# Reading a nanobody interface on a PemK family protein, one change at a time

The surface covered here has two characters. One part is rich in arginine and lysine, so it is positively charged. Beside it lies a greasier strip, edged by a pair of serines and a loop. The target is a PemK family transcriptional regulator from Tissierellia, and the binder is a nanobody, which reaches it with its three CDR loops.

Every structure and effect described here is computed, not measured: each reported effect rests on an interface score from a structure prediction model. Residues are numbered sequentially along each chain shown, not by an antibody scheme.

Target sequence: MQINTFSIINVRFPYYDSRSRSMRFKKRPALVLRRENDSINADLTVLPVSSVTHRENLSVVYDVEVRKDLYPDLNLNRDVSYIRVHKPYTVNSSECVEVICEDIRIYEDLTKSILDKFEDFVGGIIESGRE

Starting nanobody: QVKLQESGGGLVQPGESLTLSCAVSVRGFKVIIMGWYRQAPGKQREMVASINSILIPTYLDSVKGRFTVSRDNTKNTVKLQMNSLKPEDTAIYYCNAIAERDDEEYNYWGQGTQVTVSS

Modelled complex:
Amino acid sequence: MQINTFSIINVRFPYYDSRSRSMRFKKRPALVLRRENDSINADLTVLPVSSVTHRENLSVVYDVEVRKDLYPDLNLNRDVSYIRVHKPYTVNSSECVEVICEDIRIYEDLTKSILDKFEDFVGGIIESGRE
Amino acid sequence: QVKLQESGGGLVQPGESLTLSCAVSVRGFKVIIMGWYRQAPGKQREMVASINSILIPTYLDSVKGRFTVSRDNTKNTVKLQMNSLKPEDTAIYYCNAIAERDDEEYNYWGQGTQVTVSS
């Protein structure tokens, strides 16, 4: 099995659980934008896929709403999720516990929206650095 | 119910090879990580190798290049090929499985199998 670009994966994250006073793990979906090399243990640049409990925390510009009923083949568990285009981060492929969608490009409208917003986000960083 | 059954340990000479095998019997669980730990007398248990459900392995630095972990998701078996064995590899080796049900993780251990590399 291999993690491809434009897949959605579940990533295993440690967190401290104050109730049990121990380190525990949870899964979070993430959209793979890039594999950094061809090795089996590769770093991946990903976008978080999150359910947001407080709407005031959403970015109207960079959060891409994903409704389960409109995008069923993404296999997301929540009725509404957000792909947070302004929050790229790195995970290693060994932290992946499953691939839940092999390729989001089956949804052309969603893919275009994500890529256009990512280009805008990165473009802002680049423009600022050239000023 | 989850059961782990290890096999393949034994006594070998330095430079020889062994293959450990572990069958993981699960009902109602998804096995997300399988692996091997070892514990030598007077030392802490340490991870030797692990492998996730998409077959990405992780190794202890001192065994990289000598040991290979593999996993069959159909049979829920994990194997450790141990090549170029050294006396410092002598330990009890434990099969480990991290299994999930209803978004809760459960950690399961085998009873251990002795590997002895004698000079």
């Amino acid at each position: 099995m291999q993690i491809n670009t434009f897949s959605i994966i579940n990533v295993r994250f440690p967190y401290y659980d104050s109730r049990s006073r121990s380190m525990r793990f949870k899964k979070r979906p993430a959209l793979v934008l890039r594999r950094e090399n061809d090795s089996i243990n590769a770093d991946l640049t990903v976008l978080p896929v999150s359910s947001v409990t407080h709407r005031e925390n959403l970015s109207v510009v960079y959060d891409v709403e994903v409704r389960k009923d409109l995008y069923p083949d993404l296999n997301l568990n929540r009725d509404v999720s957000y792909i947070r285009v302004h929050k790229p981060y790195t995970v290693n492929s060994s932290e992946c516990v499953e691939v839940i969608c092999e390729d989001i490009r089956i949804y052309e409208d969603l893919t275009k929206s994500i890529l256009d917003k990512f280009e805008d986000f990165v473009g802002g960083i680049i423009e600022s650095g050239r000023e | 119910q989850v059961k782990l059954q290890e096999s393949g340990g034994g006594l070998v000479q330095p430079g020889e090879s062994l293959t450990l095998s572990c069958a993981v019997s699960v009902r109602g669980f998804k096995v997300i990580i399988m692996g091997w730990y070892r514990q030598a007398p007077g030392k802490q248990r340490e991870m030797v190798a692990s492998i996730n459900s998409i077959l990405i392995p992780t190794y202890l630095d001192s065994v990289k290049g000598r040991f290979t972990v593999s996993r069959d998701n159909t049979k829920n078996t994990v194997k450790l090929q141990m090549n170029s064995l050294k006396p410092e590899d002598t330990a009890i080796y434990y099969c480990n499985a991290i299994a999930e049900r209803d978004d809760e993780e459960y950690n399961y251990w085998g009873q251990g199998t002795q590997v002895t590399v004698s000079s």

In the starting model, binder CDR1 places K30 in a salt bridge with the target's E98, I32 on V97 and I33 on R12. In CDR2, the N52 and S53 side chains hydrogen-bond to target backbone, I54 rests on I3 and C96, and I56 covers I40, N41, S93 and S94. CDR3 is acidic: E100, E104 and E105 form salt bridges with the target's K27, R24 and R12.

## 1. I33Y/I56G

This mutant changes CDR1 and CDR2 together, and is predicted to be strongly deleterious. I33 sat on the target's R12, and I56 on I40, N41, S93 and S94. The model no longer places either new residue with confidence. Glycine has no side chain to cover that pocket, which may contribute, but the two changes are not separated. The starting design remains the best so far.

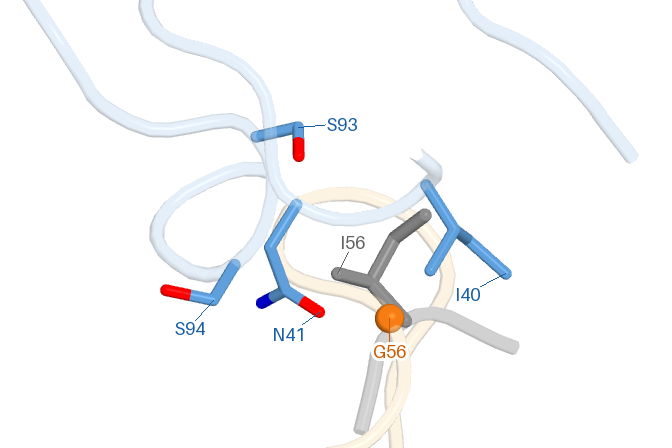
I56G laid onto the earlier design's pose, with the old side chain gray, the new one orange and target residues I40, N41, S93 and S94 blue. Throughout, dashed lines are the polar contacts of just the one model drawn; only those that persist from model to model count as bonds in the text.

## 2. I56L/E105D

One change reshapes a greasy CDR2 side chain; the other shortens an acidic one in CDR3. The pair scores far below the starting design. I56 had covered the target's I40, N41, S93 and S94, while E105 had paired with R12. Neither replacement gets a trustworthy placement. Aspartate keeps the charge but has less reach, a possible handicap, though the blame cannot be divided here. The starting design stays in place.

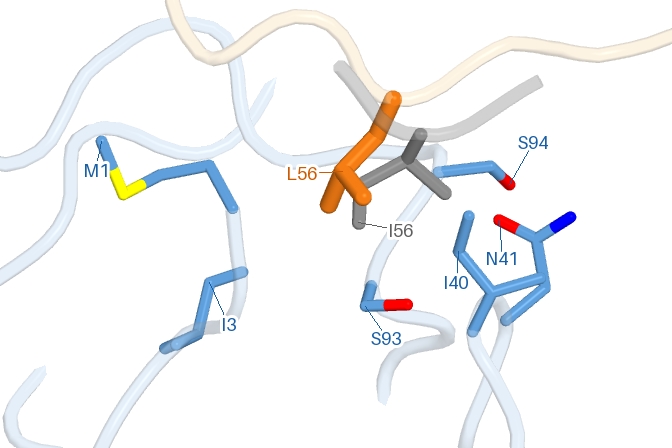
I56L, with target residues M1, I3, I40, N41, S93 and S94.

## 3. I32L/I56V

Both changes swap one greasy side chain for another, in CDR1 and CDR2. Together they are favored by the calculation, and the mutant becomes the best design so far. L32 still rests on the target's V97, and V56 still covers I40, N41, S93 and S94. E105 now also lies against R12. Valine is smaller than isoleucine and may fit more easily, but the gain belongs to the pair.

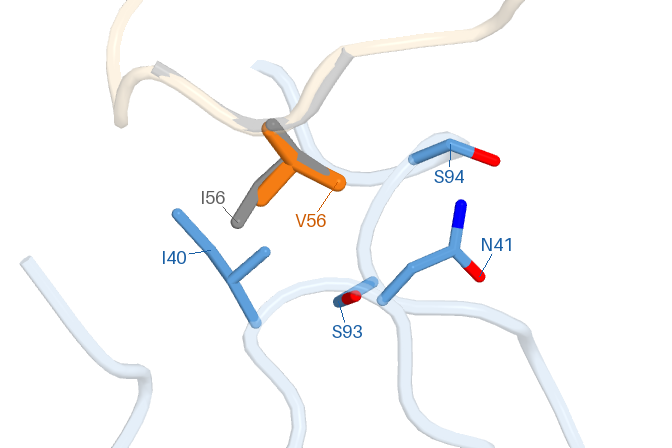
I56V, with target residues I40, N41, S93 and S94.

## 4. V56L

This tests position 56 alone, and leucine is expected to make a much weaker binder. V56 had covered the target's I40, N41, S93 and S94; L56 has no confidently modelled position there. Both side chains are greasy, so the likelier problem is leucine's greater size or different shape. V56 is kept.

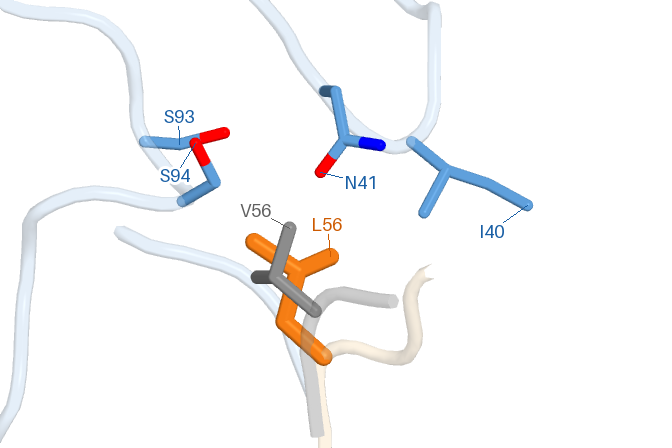
V56L, with target residues I40, N41, S93 and S94.

## 5. L32F

Here an aromatic ring replaces leucine in CDR1. The calculation strongly disfavors it. L32 rested on the target's V97, and the model cannot confidently seat F32 in its place. Since isoleucine and leucine were both accommodated, the bulk of the ring may be the difficulty, rather than greasiness itself. L32 stays.

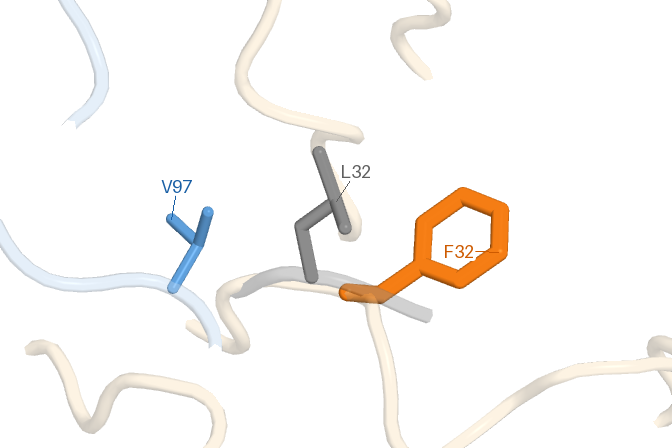
L32F laid onto the earlier design's pose, with target residue V97.

## 6. E105Q

Glutamine is close to glutamate in size but carries no charge. The change is predicted to be deleterious. E105 had both paired with and rested against the target's R12; Q105 instead hydrogen-bonds to the backbone of F25 and lies on its ring. L32, I33 and I98 of the binder also move onto F25, while L32 leaves V97. The new contacts apparently do not repay the lost charge pairing. E105 is retained.

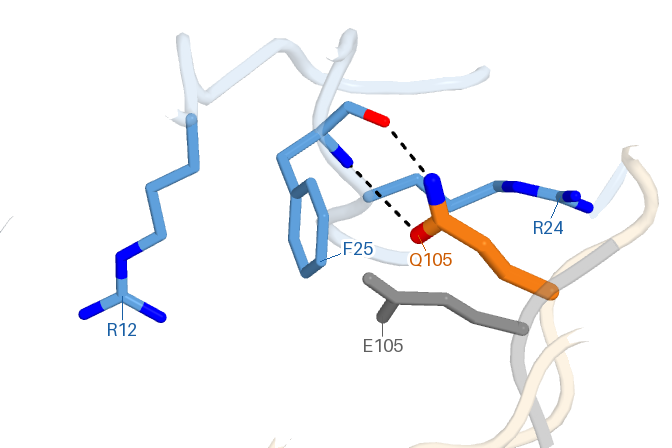
E105Q, with target residues R12, R24 and F25.

## 7. P57N/T58L

These neighbors lie at the end of the CDR2 contact region. The mutant scores below the best design so far. P57 had rested on the target's I40 and bonded through its own backbone to N41; N57 makes only slight contact with either. L58 does gain a hold on S94, which T58 had only grazed. Losing the P57 contacts may outweigh that, but the changes were not tested apart. Neither is carried forward.

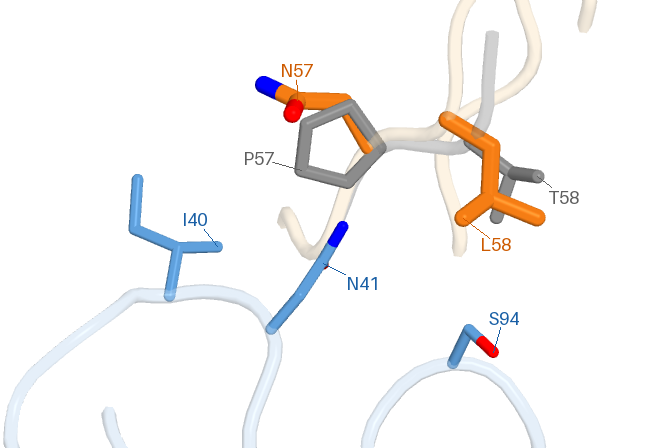
P57N and T58L, with target residues I40, N41 and S94.

## 8. E100R

This reverses the charge at a CDR3 position, with a large predicted loss. E100 had rested on the target's K27 and formed a salt bridge with it. No reliable placement emerges for R100. Arginine and lysine are both positive, so repulsion is a plausible cause. E100 remains for now.

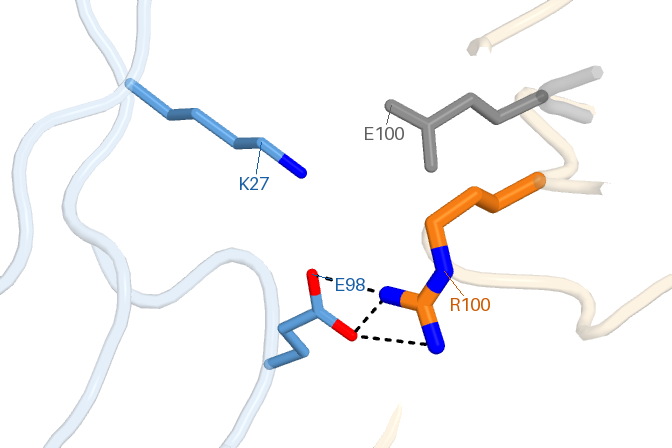
E100R, with target residues K27 and E98.

## 9. I54L

Isoleucine and leucine have the same atoms, arranged differently. At this CDR2 position the change is predicted to be beneficial, and L54 joins the best design so far. I54 had touched the target's M1, I3, C96 and E98. L54 gives up M1 but keeps the others and adds V97 and V99. Leucine's shape seems to suit this greasy strip better.

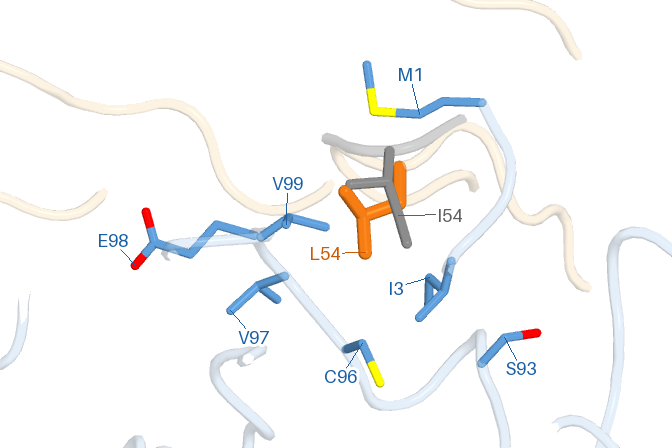
I54L, with target residues M1, I3, S93, C96, V97, E98 and V99.

## 10. L55V/E104Q

One change trims a CDR2 side chain, and the other removes a CDR3 charge. The combination is disfavored by the calculation. L55 only grazed the target's M1 and I40, and V55 still grazes I40. E104 had a salt bridge with R24, whereas Q104 hardly meets it. The lost charge pairing looks like the larger change in contacts, though the trial does not isolate it. Both original residues stay.

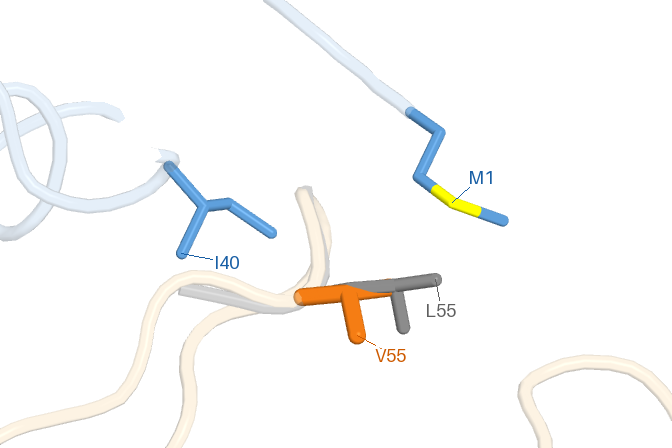
L55V, with target residues M1 and I40.

## 11. N52T/E100Y

A polar CDR2 residue becomes smaller, and an acidic CDR3 residue becomes aromatic. Together they are expected to give a stronger binder, now the best design so far. N52 loses its side-chain hydrogen bonds to the backbone of the target's S93, S94 and C96, and T52 rests on S94 instead. Y100 trades the salt bridge with K27 for contact with both K26 and K27. Also, binder K30 no longer sits near K27, a like charge. Aromatic rings can lie well against lysines, which may help, but the pair shares the credit.

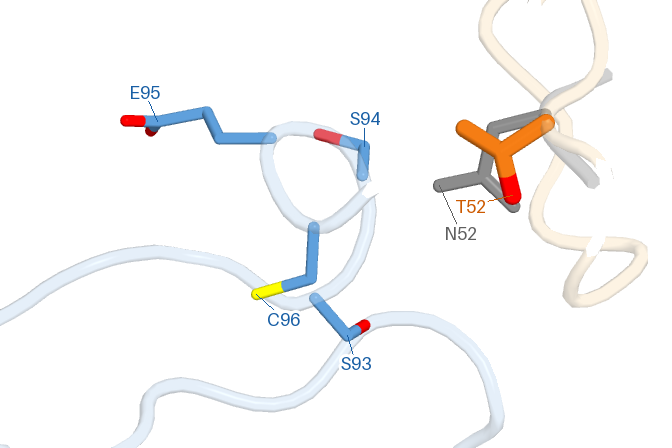
N52T, with target residues S93, S94, E95 and C96.

## 12. Y100F

This change removes only tyrosine's hydroxyl, and it brings a predicted loss. F100 still rests on the target's K26 and K27, so the ring contact survives. What disappears is nearby: the backbone hydrogen bonds of D102 and D103 to K27, and the D103 salt bridge. The hydroxyl may help hold the loop in a favorable arrangement, although the contacts do not show how. Y100 is kept.

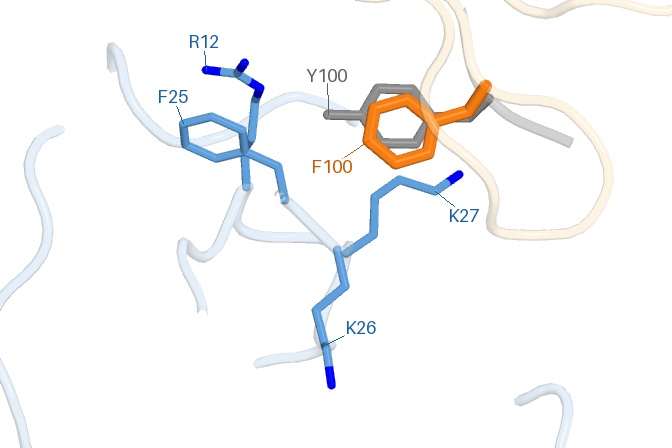
Y100F, with target residues R12, F25, K26 and K27.

## 13. S53V/D103S

Each change takes away polar or charged character, one in CDR2 and one in CDR3. The mutant is predicted to be deleterious. S53's side-chain hydrogen bond to the backbone of the target's V97 gives way to a light touch from V53. S103 keeps the backbone hydrogen bond with K27 but cannot form D103's salt bridge. Either loss could matter, and the result does not say which dominates. S53 and D103 both stay.

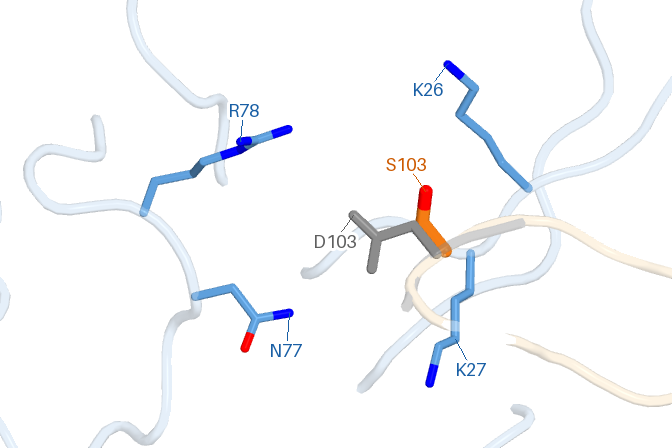
D103S, with target residues K26, K27, N77 and R78.

## 14. L54I/D102F

The first change restores an earlier CDR2 residue; the second puts a ring in CDR3. The pair falls far below the best design so far. I54 loses the target's V97 and V99. F102 reaches N77 and R78, but D102's backbone hydrogen bond to K27 is gone. T52 and V56 also lose contacts around S93 and S94. The disruption is broad, and its source remains unresolved. Neither change is adopted.

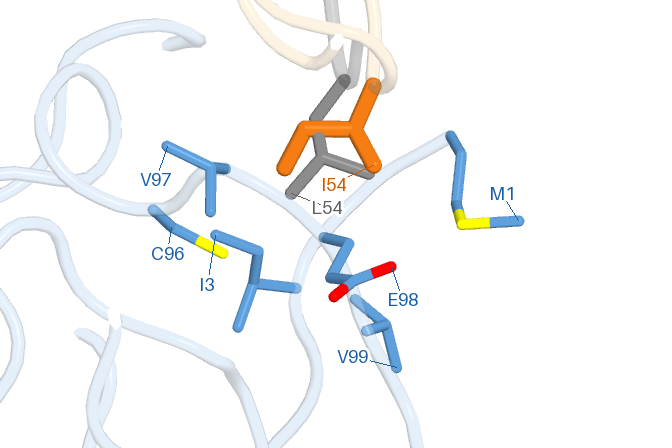
L54I, with target residues M1, I3, C96, V97, E98 and V99.

## 15. D103R

Another charge reversal in CDR3, this one is predicted to be strongly deleterious. D103 had bonded to the target's K27 through its backbone and a salt bridge. R103 has neither, and sits close to R78, another positive charge. Repulsion fits this result well. D103 is retained.

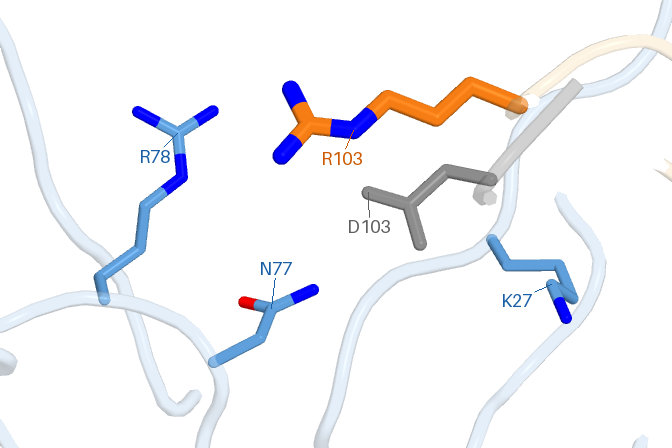
D103R, with target residues K27, N77 and R78.

## 16. V56L

Leucine returns to position 56, now among the newer CDR2 and CDR3 residues. It again scores below the best design so far, though by a smaller margin than before. This time the model does place it, but L56 touches only the target's S93, while V56 also covered I40 and S94. T52 leaves S94, and D103 loses its salt bridge with K27. Leucine again appears to suit this spot poorly. V56 stays.

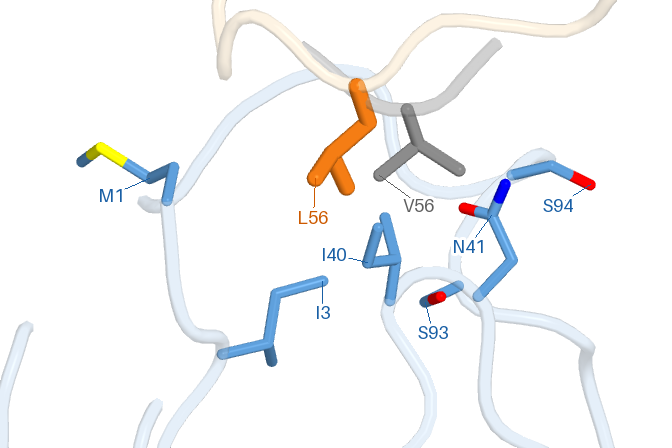
V56L, with target residues M1, I3, I40, N41, S93 and S94.

## The final design

The best design overall is the mutant from trial 11, which carries I32L, N52T, I54L, I56V and E100Y. It is predicted to be far better than the starting nanobody, with a confidently modelled interface.

Final nanobody: QVKLQESGGGLVQPGESLTLSCAVSVRGFKVLIMGWYRQAPGKQREMVASITSLLVPTYLDSVKGRFTVSRDNTKNTVKLQMNSLKPEDTAIYYCNAIAYRDDEEYNYWGQGTQVTVSS

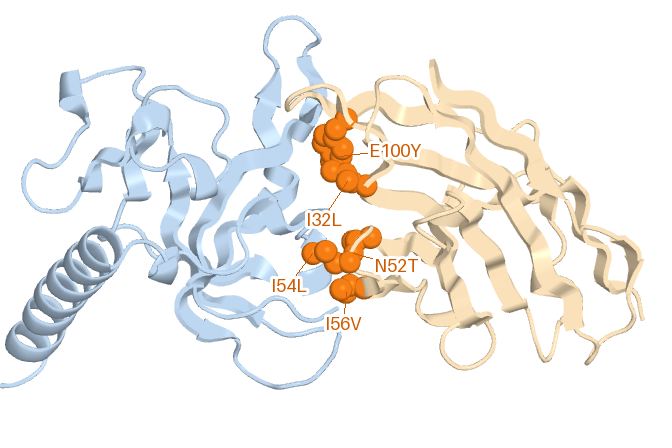
The whole final complex, with the target pale blue, the binder pale orange and the side chains that differ from the start shown as orange spheres.

## What this target wants from a binder

The predictions favor greasy side chains of the right shape along the target's strip from C96 to V99. Leucine does well at binder positions 32 and 54, and phenylalanine at 32 is to be avoided. Position 56, facing I40, S93 and S94, favors compact valine; leucine there loses in every trial.

Against the target's positive patch, the predictions favor acidic side chains. E105 should keep its charge opposite R12, and D103 should keep its own opposite K27. E104 probably belongs with them, though it was tested only alongside another change. Arginine is a poor choice at 100 or 103. At 100, tyrosine is preferred to phenylalanine; its advantage over glutamate is less certain, because it arrived with N52T.

Around these anchors, K30 pairs with the target's E98, while S53 and P57 hydrogen-bond to V97 and N41. Keeping them is the cautious choice, since K30 was never varied and the other two were changed only in pairs. T52 is likewise supported only as part of a pair.